# Fitting a nanobody to the AseR repressor

One helical leucine sits at the centre of this site, ringed by the binder's hydrophobic side chains. It belongs to our target, the HTH-type transcriptional repressor AseR from Alteromonadales. All structures and binding outcomes here are computed, not measured.

Target sequence: MTSQLTPIGLFKSLSDPIRLSIVMLLIAEKELCVCEFTEALDEIQPKISRNLALLKTAGLVVNRRQGQWIYYSINTQLPSWAKTVLSETYNGNKALVAGPLAKLNLVGKNEDRPQILCCGSTK

Starting nanobody: QLQLVESGGGLVQAGGSLRLSCTASGSVKAWGWFRQGPGKEREFVAYIRVKDGRTYYADSVKGRFTISRDNAKNTLYLQMNSLKSEDTAVYYCAAIGGLPEDTEVVWGKGTRVTVSS

Structure prediction before any mutation:
């Protein structure tokens, strides 16, 4: 995985507004599920899932299953230069995700959100 | 500057009902209700997505509380039924303004609800 990450590959993955926002949200939070991304970014689930798959294939994110939820996080196996690019991008550009993070905070603490957003929705 | 004004709090007997209101001074893209009981952390109660009206509730209030809005009055409501003593709290309206530059949660001053046994 890490042997396939090149600078061009990293920057190509981040050259999309949705993928950049996903990665910035994951730097700000430990991990998020698809429902949290769809709520925060105001996008439909197929588009979010497609971009998460592209980020996973590029080696930038990993997922894990816990119960009925799939959580995404930044790949901890990234080389240090790539981790630094991501963290410095977030630190200098927090405004990119300030609104999305505020929306998540309206739903509650991060450990509670998947149950609320994925199971608790009513019409 | 978006401003939120809550009203409708008061004293009510257990099993009773109460409706809270929150009027916003400007456009809102998302808003909801939180509460803080004595000596407790502020906790999520209900949220409504303005885009499509989808609603979300904390497990502790599902089936008893209903969030709704009146767009003409720019007002958010919380209908609270079957009230219990553990619902005693200060209830806060929270929102994010509807302008692109609005990136922070704005809070109302709160309205107190006391449920007596």
């Amino acid at each position: 995985m890490t042997s396939q990450l090149t600078p061009i590959g990293l920057f190509k993955s981040l050259s999309d507004p949705i993928r950049l926002s996903i990665v910035m949200l994951l730097i700000a939070e430990k991990e998020l599920c698809v429902c949290e991304f769809t709520e925060a970014l105001d996008e439909i689930q197929p588009k979010i899932s497609r971009n998460l798959a592209l980020l996973k294939t590029a080696g930038l994110v990993v997922n894990r299953r816990q119960g009925q939820w799939i959580y995404y996080s930044i790949n901890t196996q990234l080389p240090s230069w790539a981790k630094t690019v991501l963290s410095e991008t977030y630190n200098g550009n927090k405004a990119l995700v300030a609104g999305p993070l505020a929306k998540l905070n309206l739903v509650g603490k991060n450990e509670d959100r998947p149950q609320i957003l994925c199971c608790g929705s009513t019409k | 500057q978006l401003q939120l004004v809550e009203s409708g709090g008061g004293l009510v007997q257990a099993g009773g009902s109460l409706r809270l209101s929150c009027t916003a001074s400007g456009s809102v893209k998302a808003w909801g209700w939180f509460r803080q009981g004595p000596g407790k952390e502020r906790e999520f109660v209900a949220y409504i997505r303005v885009k499509d009206g989808r609603t979300y509730y904390a497990d502790s209030v599902k089936g008893r509380f209903t969030i709704s809005r009146d767009n003409a009055k720019n007002t958010l409501y919380l209908q609270m039924n079957s009230l219990k003593s553990e619902d005693t709290a200060v209830y806060y309206c929270a929102a994010i303004g509807g302008l692109p530059e609005d990136t922070e949660v704005v809070w109302g001053k709160g309205t107190r609800v006391t449920v007596s046994s």

Numbering runs sequentially along each chain, not by an antibody scheme. That leucine is target Leu106, covered by binder Phe34, Phe44, Tyr47, Ile96 and Val105. Binder Arg49 and Lys51 form salt bridges with target Glu39 and Asp42, while binder Glu41 pairs with target Lys109. Each round edits the best design so far, the incumbent; edited residues are always the binder's.

## Round 1

The edits are Ala30→Ile, Tyr47→Ile, Lys51→Phe and Thr55→Ala. Tyr47 hydrogen-bonds to target Glu39 and Lys51 pairs with target Asp42; the others make only glancing contact.

So here's the prediction: this variant binds far worse. No reliable pose emerges, so explanations are tentative, but removing polar partners from the acidic patch may hurt.

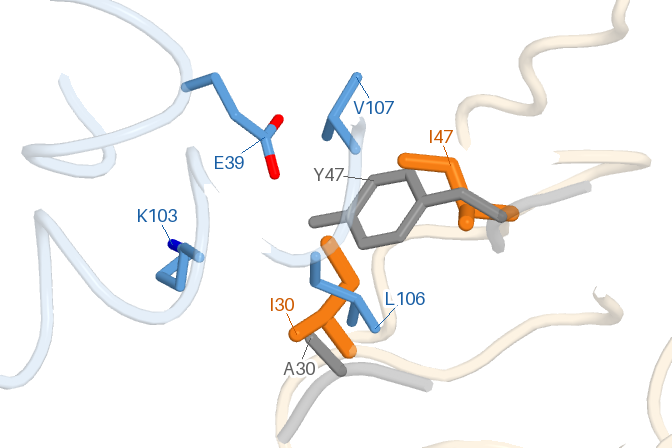
Tyr47→Ile and Ala30→Ile, old side chains gray and new ones orange, with target Glu39, Leu106 and Val107 in blue. In every panel, a dashed line is a polar contact in that particular model; the text goes by what most predictions agree on, which may be fewer bonds.

## Round 2

Ala30→Trp and Thr103→Ser alter residues that respectively graze target Leu106 and rest against target Ala98 and Gly99.

Against the target, the variant shows a large loss in predicted affinity. Its placement is uncertain; tryptophan may crowd the site, or serine may cover too little.

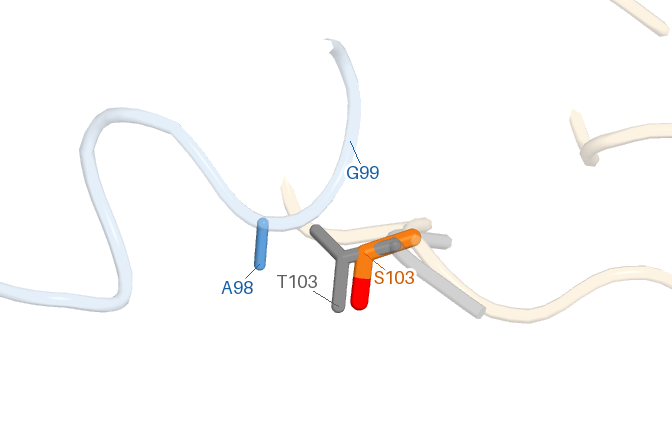
Thr103→Ser beside target Ala98 and Gly99.

## Round 3

Arg49→Gly, Lys51→Tyr, Tyr56→Ser and Thr103→Ser come together. Arg49 and Lys51 meet the acidic patch, and Tyr56 covers target Ile116, Leu117 and Ser121.

With these edits, the modelled nanobody appears to bind much less tightly. It finds no dependable pose, plausibly because charge pairing and aromatic packing disappear together.

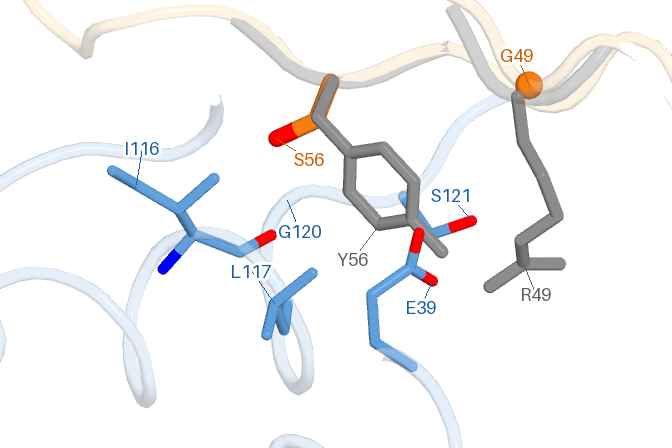
Tyr56→Ser and Arg49→Gly, overlaid on the incumbent's pose, near target Glu39, Ile116 and Leu117.

## Round 4

Next come Thr55→Ser, Ala95→Leu, Ile96→Thr and Thr103→Ala. Ile96 lies against target Ala102, Lys103 and Leu106, and Ala95 brushes that leucine.

The takeaway is that predicted binding deteriorates sharply. The new contacts are unresolved, though smaller side chains at binder 96 and 103 could leave the helix poorly covered.

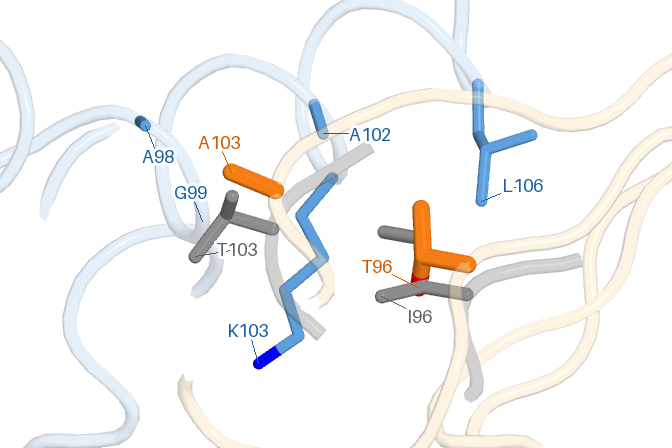
Ile96→Thr and Thr103→Ala along target Ala98, Gly99, Ala102 and Leu106.

## Round 5

Arg49→Phe and Lys51→Arg replace the partners of target Glu39 and Asp42.

This variant is expected to bind far worse, and it cannot be placed reliably. Since position 51 stays positive, I suspect the phenylalanine, which offers a carboxylate no hydrogen bond.

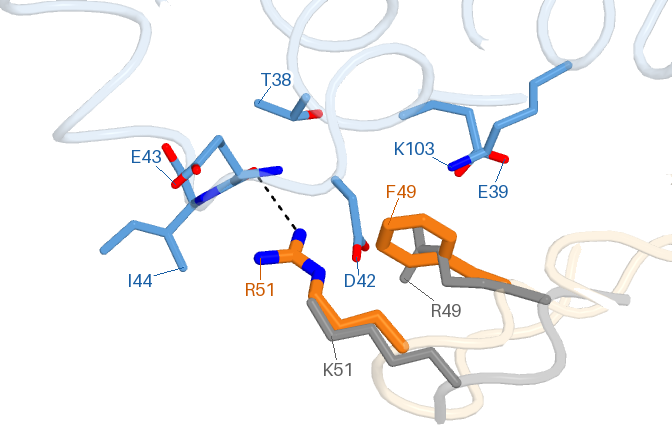
Lys51→Arg and Arg49→Phe near target Glu39, Asp42 and Glu43.

## Round 6

Ala30→Phe and Arg49→Tyr put rings where alanine skims target Leu106 and arginine pairs with target Glu39.

The computed result is a large loss in affinity. No clear pose remains; perhaps the rings fit poorly beside the acidic patch.

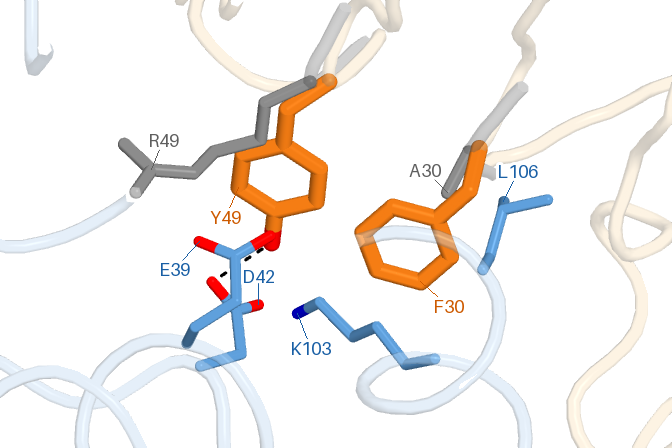
Arg49→Tyr and Ala30→Phe with target Glu39, Asp42 and Leu106.

## Round 7

The edits are Arg49→Lys, Thr55→Gly, Tyr56→Asn and Ala94→Lys. Arg49 engages target Glu39, Tyr56 covers the target's C-terminal stretch, and Ala94 just reaches target Leu106.

With them, the binder is predicted to hold much less tightly, in no definite orientation. Losing the ring or putting charge near the leucine could be responsible.

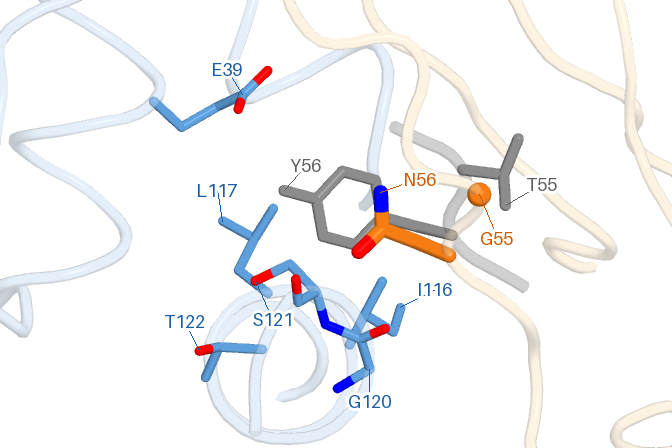
Tyr56→Asn and Thr55→Gly near target Ile116, Leu117 and Thr122.

## Round 8

Arg49→Gln, Tyr56→Arg, Ile96→Pro and Thr103→Tyr span the interface, replacing partners of target Glu39, Ile116, Leu106 and Gly99, respectively.

In short, modelled binding deteriorates badly. Proline might distort its loop, but without a trustworthy pose no edit can be singled out.

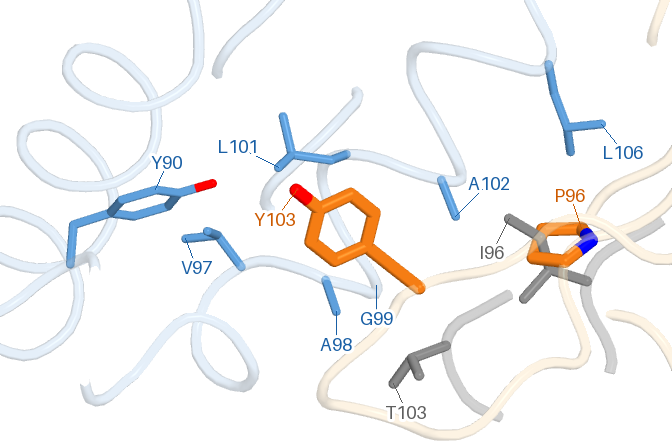
Thr103→Tyr and Ile96→Pro, overlaid on the incumbent's pose, near target Ala98, Gly99 and Leu106.

## Round 9

Here we have Trp31→Phe, Lys51→Thr, Arg54→Trp and Thr103→Asn. Trp31 and Arg54 hardly reach the target, whereas Lys51 meets target Asp42 and Thr103 meets target Ala98 and Gly99.

The prediction is that this variant binds far worse. Its pose is too uncertain for contacts to explain why.

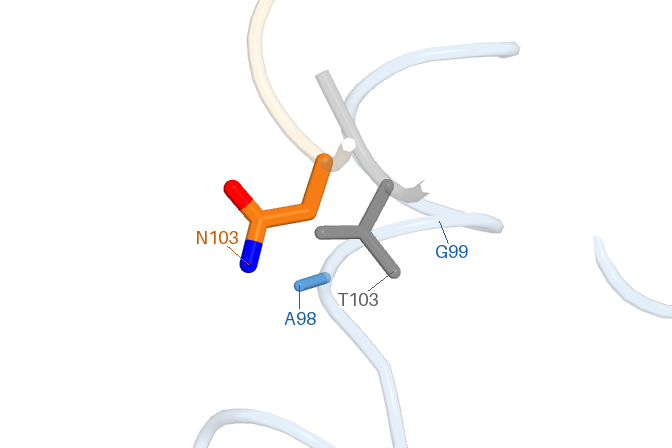
Thr103→Asn beside target Ala98 and Gly99.

## Round 10

Thr55→Ser, Ala94→Tyr, Thr103→Trp and Glu104→Phe mostly add bulk. Thr103 already sits against the target helix, and Glu104 grazes target Ala102.

Assessed against the target, the variant suffers a large predicted loss in affinity. It docks ambiguously, possibly through crowding. The starting design remains the incumbent.

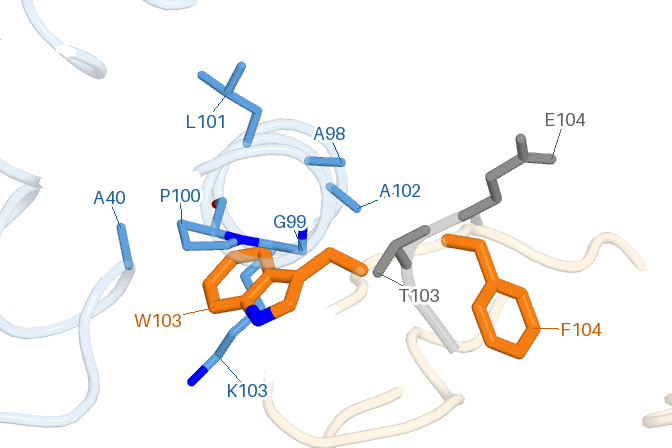
Thr103→Trp and Glu104→Phe, overlaid on the incumbent's pose, near target Ala98, Gly99 and Ala102.

## Round 11

The edits are Ala30→Arg, Tyr47→His, Ile96→Leu and Val105→Ile. All the old residues touch target Leu106, Ala30 only faintly, and Tyr47 also hydrogen-bonds to target Glu39.

With these edits, the modelled nanobody appears to bind more tightly, and all four pass into the incumbent.

Arg30 forms salt bridges with target Glu39 and Asp42 and lies against target Lys103 despite their like charges. His47 still covers target Leu106 and Val107, while binder Tyr56 takes over hydrogen bonding to Glu39. Leu96 retains target Ala102 and Lys103 but leaves Leu106, and Ile105 adds contact with target Asn105. Binder Lys51 loses its salt bridge.

Arginine's reach across both carboxylates is an attractive explanation, since the uncharged replacements tried at position 30 cannot offer that pairing. Still, no variant isolates it.

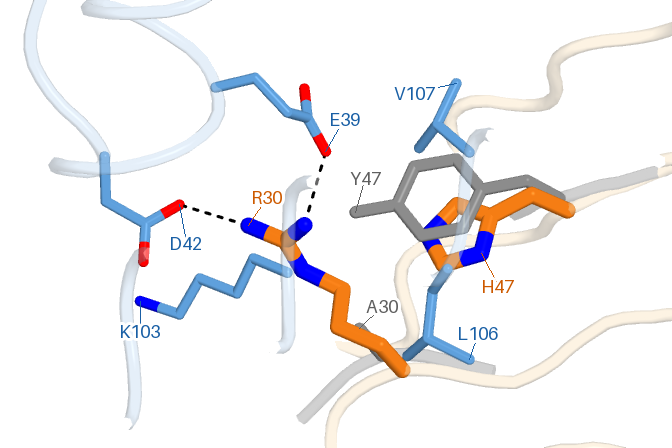
Tyr47→His and Ala30→Arg with target Glu39, Asp42, Lys103 and Leu106.

## Round 12

Arg49→His and Thr103→Val change a salt-bridge partner of target Glu39 and the residue over target Ala98 and Gly99.

The takeaway is that predicted binding improves, and both edits are kept.

His49 hydrogen-bonds to target Glu39, which binder Tyr56 releases, and binder Arg30 gains packing against target Leu106. Val103 keeps threonine's contacts. Swapping a hydroxyl for a methyl may suit that small nonpolar surface, and with Arg30 supplying charge, a hydrogen bond may now suffice at position 49.

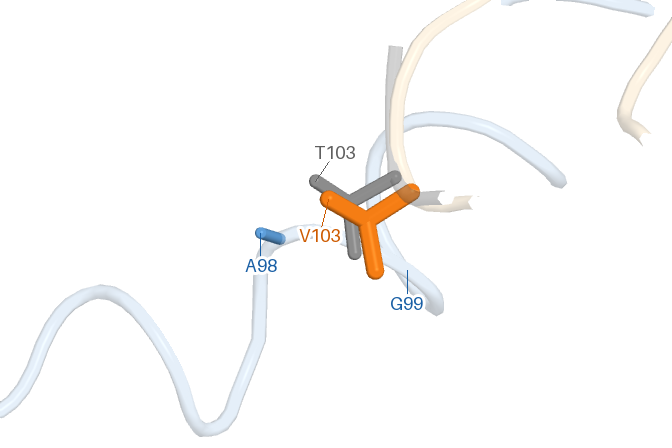
Thr103→Val beside target Ala98 and Gly99.

## Round 13

Tyr56→Glu and Ala94→Leu replace a ring lying across target Ile116, Leu117, Gly120 and Ser121 and an alanine skirting target Leu106.

This variant is computed to bind far worse, with no settled pose. Glutamate is probably a poor cover for that largely nonpolar surface, although the added leucine could also crowd its neighbours.

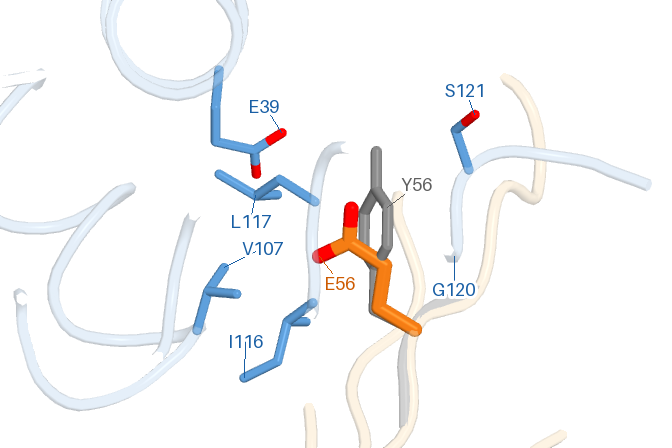
Tyr56→Glu, overlaid on the incumbent's pose, near target Glu39, Ile116 and Leu117.

## Round 14

Next are Lys29→Glu, Trp31→Met, Arg54→Ala and Gly98→Ala. Lys29 sits near the likewise positive target Lys103, Arg54 brushes target Thr122, and the others make no persistent target contact.

Against the target, the variant shows a gain in predicted affinity and becomes the incumbent.

Glu29 now forms a salt bridge with target Lys103, and binder His47 gains a hydrogen bond to target Glu39. Turning repulsion into attraction plausibly outweighs Glu29's proximity to target Asp42. The other new residues make no lasting contact, though they could help indirectly.

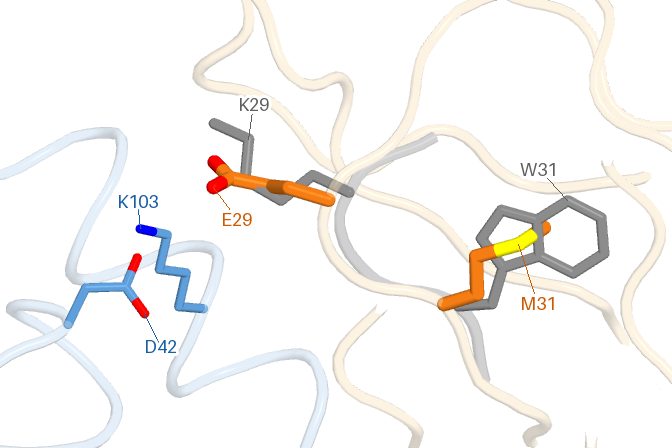
Lys29→Glu and Trp31→Met with target Asp42 and Lys103.

## Round 15

Leu96→Trp and Ile105→Tyr enlarge side chains that together cover target Ala102, Lys103, Asn105 and Leu106.

With this pair, the binder is expected to hold much less tightly. No convincing pose emerges, suggesting that these rings are too bulky against the helix.

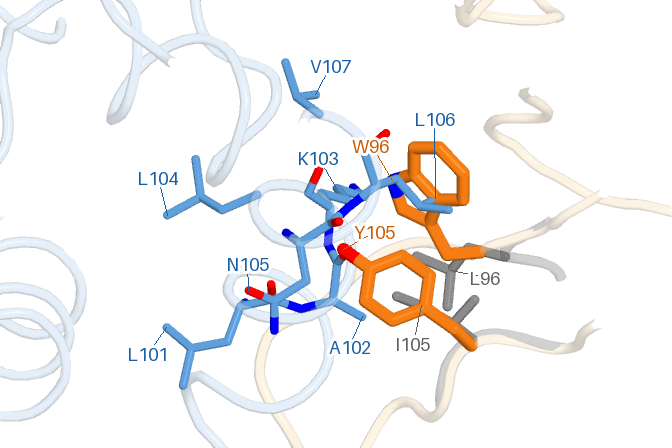
Ile105→Tyr and Leu96→Trp, overlaid on the incumbent's pose, along target Ala102, Asn105 and Leu106.

## Round 16

The edits are Glu29→Leu, Thr55→Gln, Ala94→Phe and Leu96→Ile. Glu29 and Leu96 both engage target Lys103, and in this incumbent Thr55 hydrogen-bonds to target Thr122.

The upshot is that computed binding deteriorates steeply. The geometry is unresolved; the forfeited salt bridge and bulk at position 94 are both suspects.

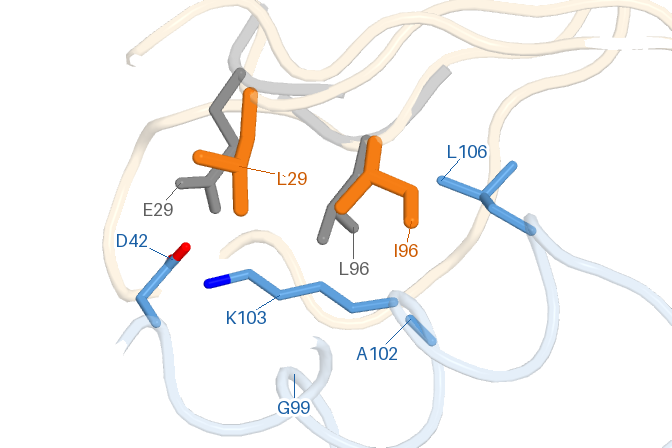
Leu96→Ile and Glu29→Leu, overlaid on the incumbent's pose, near target Asp42, Ala102 and Lys103.

## Round 17

Arg30→Leu, Leu96→Ile, Val103→Gly and Ile105→Pro alter the bridge to target Glu39 and Asp42 and the residues lining the Leu106 helix.

So here's the prediction: far worse binding. The nanobody has no well-defined position, probably because both charge pairing and helix coverage suffer.

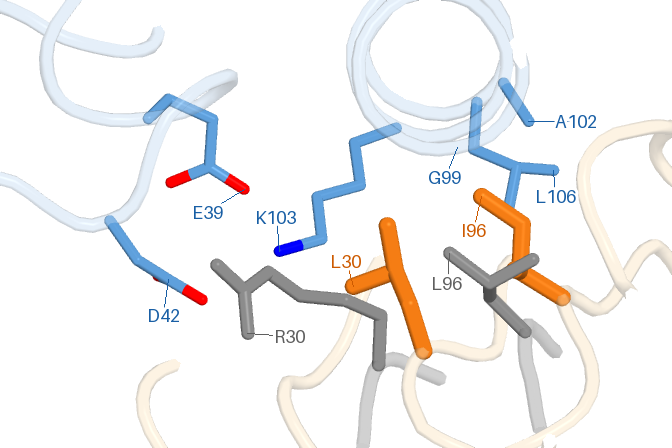
Arg30→Leu and Leu96→Ile with target Glu39, Asp42, Lys103 and Leu106.

## Round 18

Gly53→Pro, Thr55→Ser, Tyr56→Thr and Ala94→Val come together. Thr55 hydrogen-bonds to target Thr122, and Tyr56 covers target Ile116, Leu117 and Ser121.

The variant shows a large loss in modelled affinity, but its contacts can be read. Ser55 still bonds to target Thr122, Val94 packs against target Leu106, and Pro53 makes no steady contact. Thr56 touches target Gly120 but loses Leu117. Binder His47 no longer packs against target Leu106 and Val107, nor binder His49 against Glu39. I infer that the edits collectively loosen the centre of the interface.

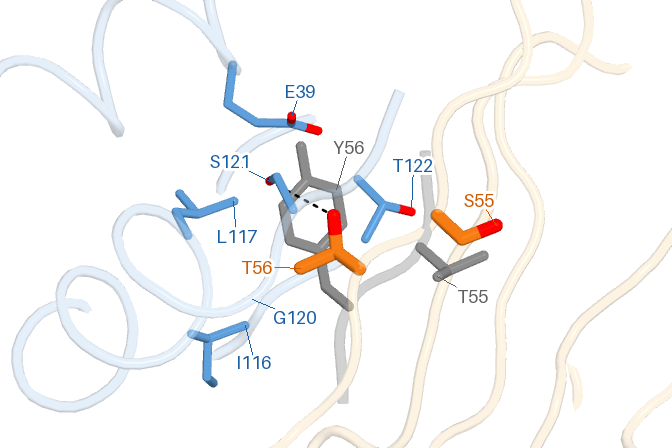
Tyr56→Thr and Thr55→Ser near target Ile116, Leu117 and Thr122.

## Round 19

The edits are Arg30→Tyr, His47→Asn, Ala54→His and Ala94→Gly. Arg30 and His47 each engage target Glu39 and Leu106, while the alanines make little or no contact.

With these edits, the nanobody is predicted to bind much less tightly. Its pose is indeterminate, perhaps because it loses residues that link the acidic patch to the leucine.

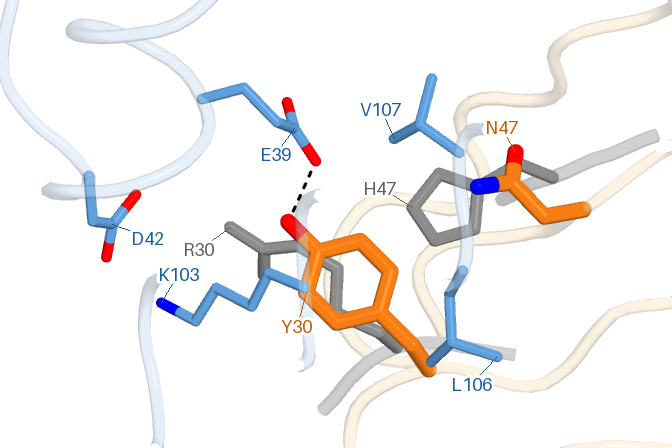
Arg30→Tyr and His47→Asn with target Glu39, Asp42, Leu106 and Val107.

## What this target wants

The best design is that of round 14, which also carries the edits of rounds 11 and 12. It is predicted to bind far better than the start, with a confidently modelled interface.

Final sequence: QLQLVESGGGLVQAGGSLRLSCTASGSVERMGWFRQGPGKEREFVAHIHVKDGATYYADSVKGRFTISRDNAKNTLYLQMNSLKSEDTAVYYCAALGALPEDVEIVWGKGTRVTVSS

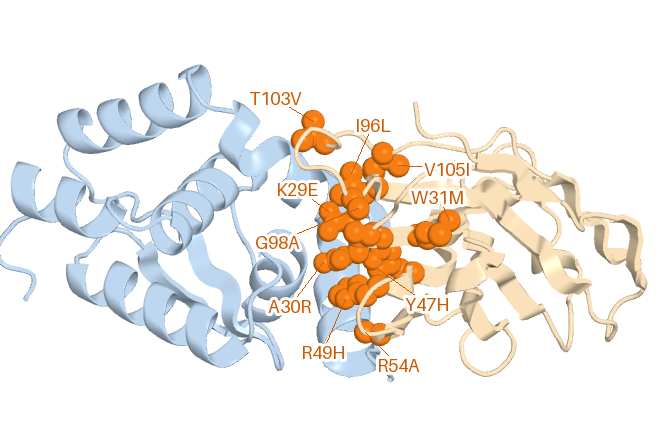
The final complex, target pale blue and binder pale orange, with side chains that differ from the start as orange spheres.

The predictions favor enclosing target Leu106 with binder Phe34, Phe44, His47 and Ile105, and lining its helix with aliphatic Leu96 and Val103. At the target's C-terminal end, they favor a ring at binder 56 over Ile116 and Leu117, with binder Thr55 hydrogen-bonding to Thr122.

Around that core they favor complementary polar groups. Binder Arg30 bridges target Glu39 and Asp42, binder His47 and His49 hydrogen-bond to Glu39, and binder Glu29 and Glu41 pair with target Lys103 and Lys109, respectively.

They disfavor variants that put uncharged bulk at binder 30, put large rings at 96, 103 or 105, or replace Tyr56 or Ala94. Because the edits always come in groups, these preferences describe combinations more securely than single residues.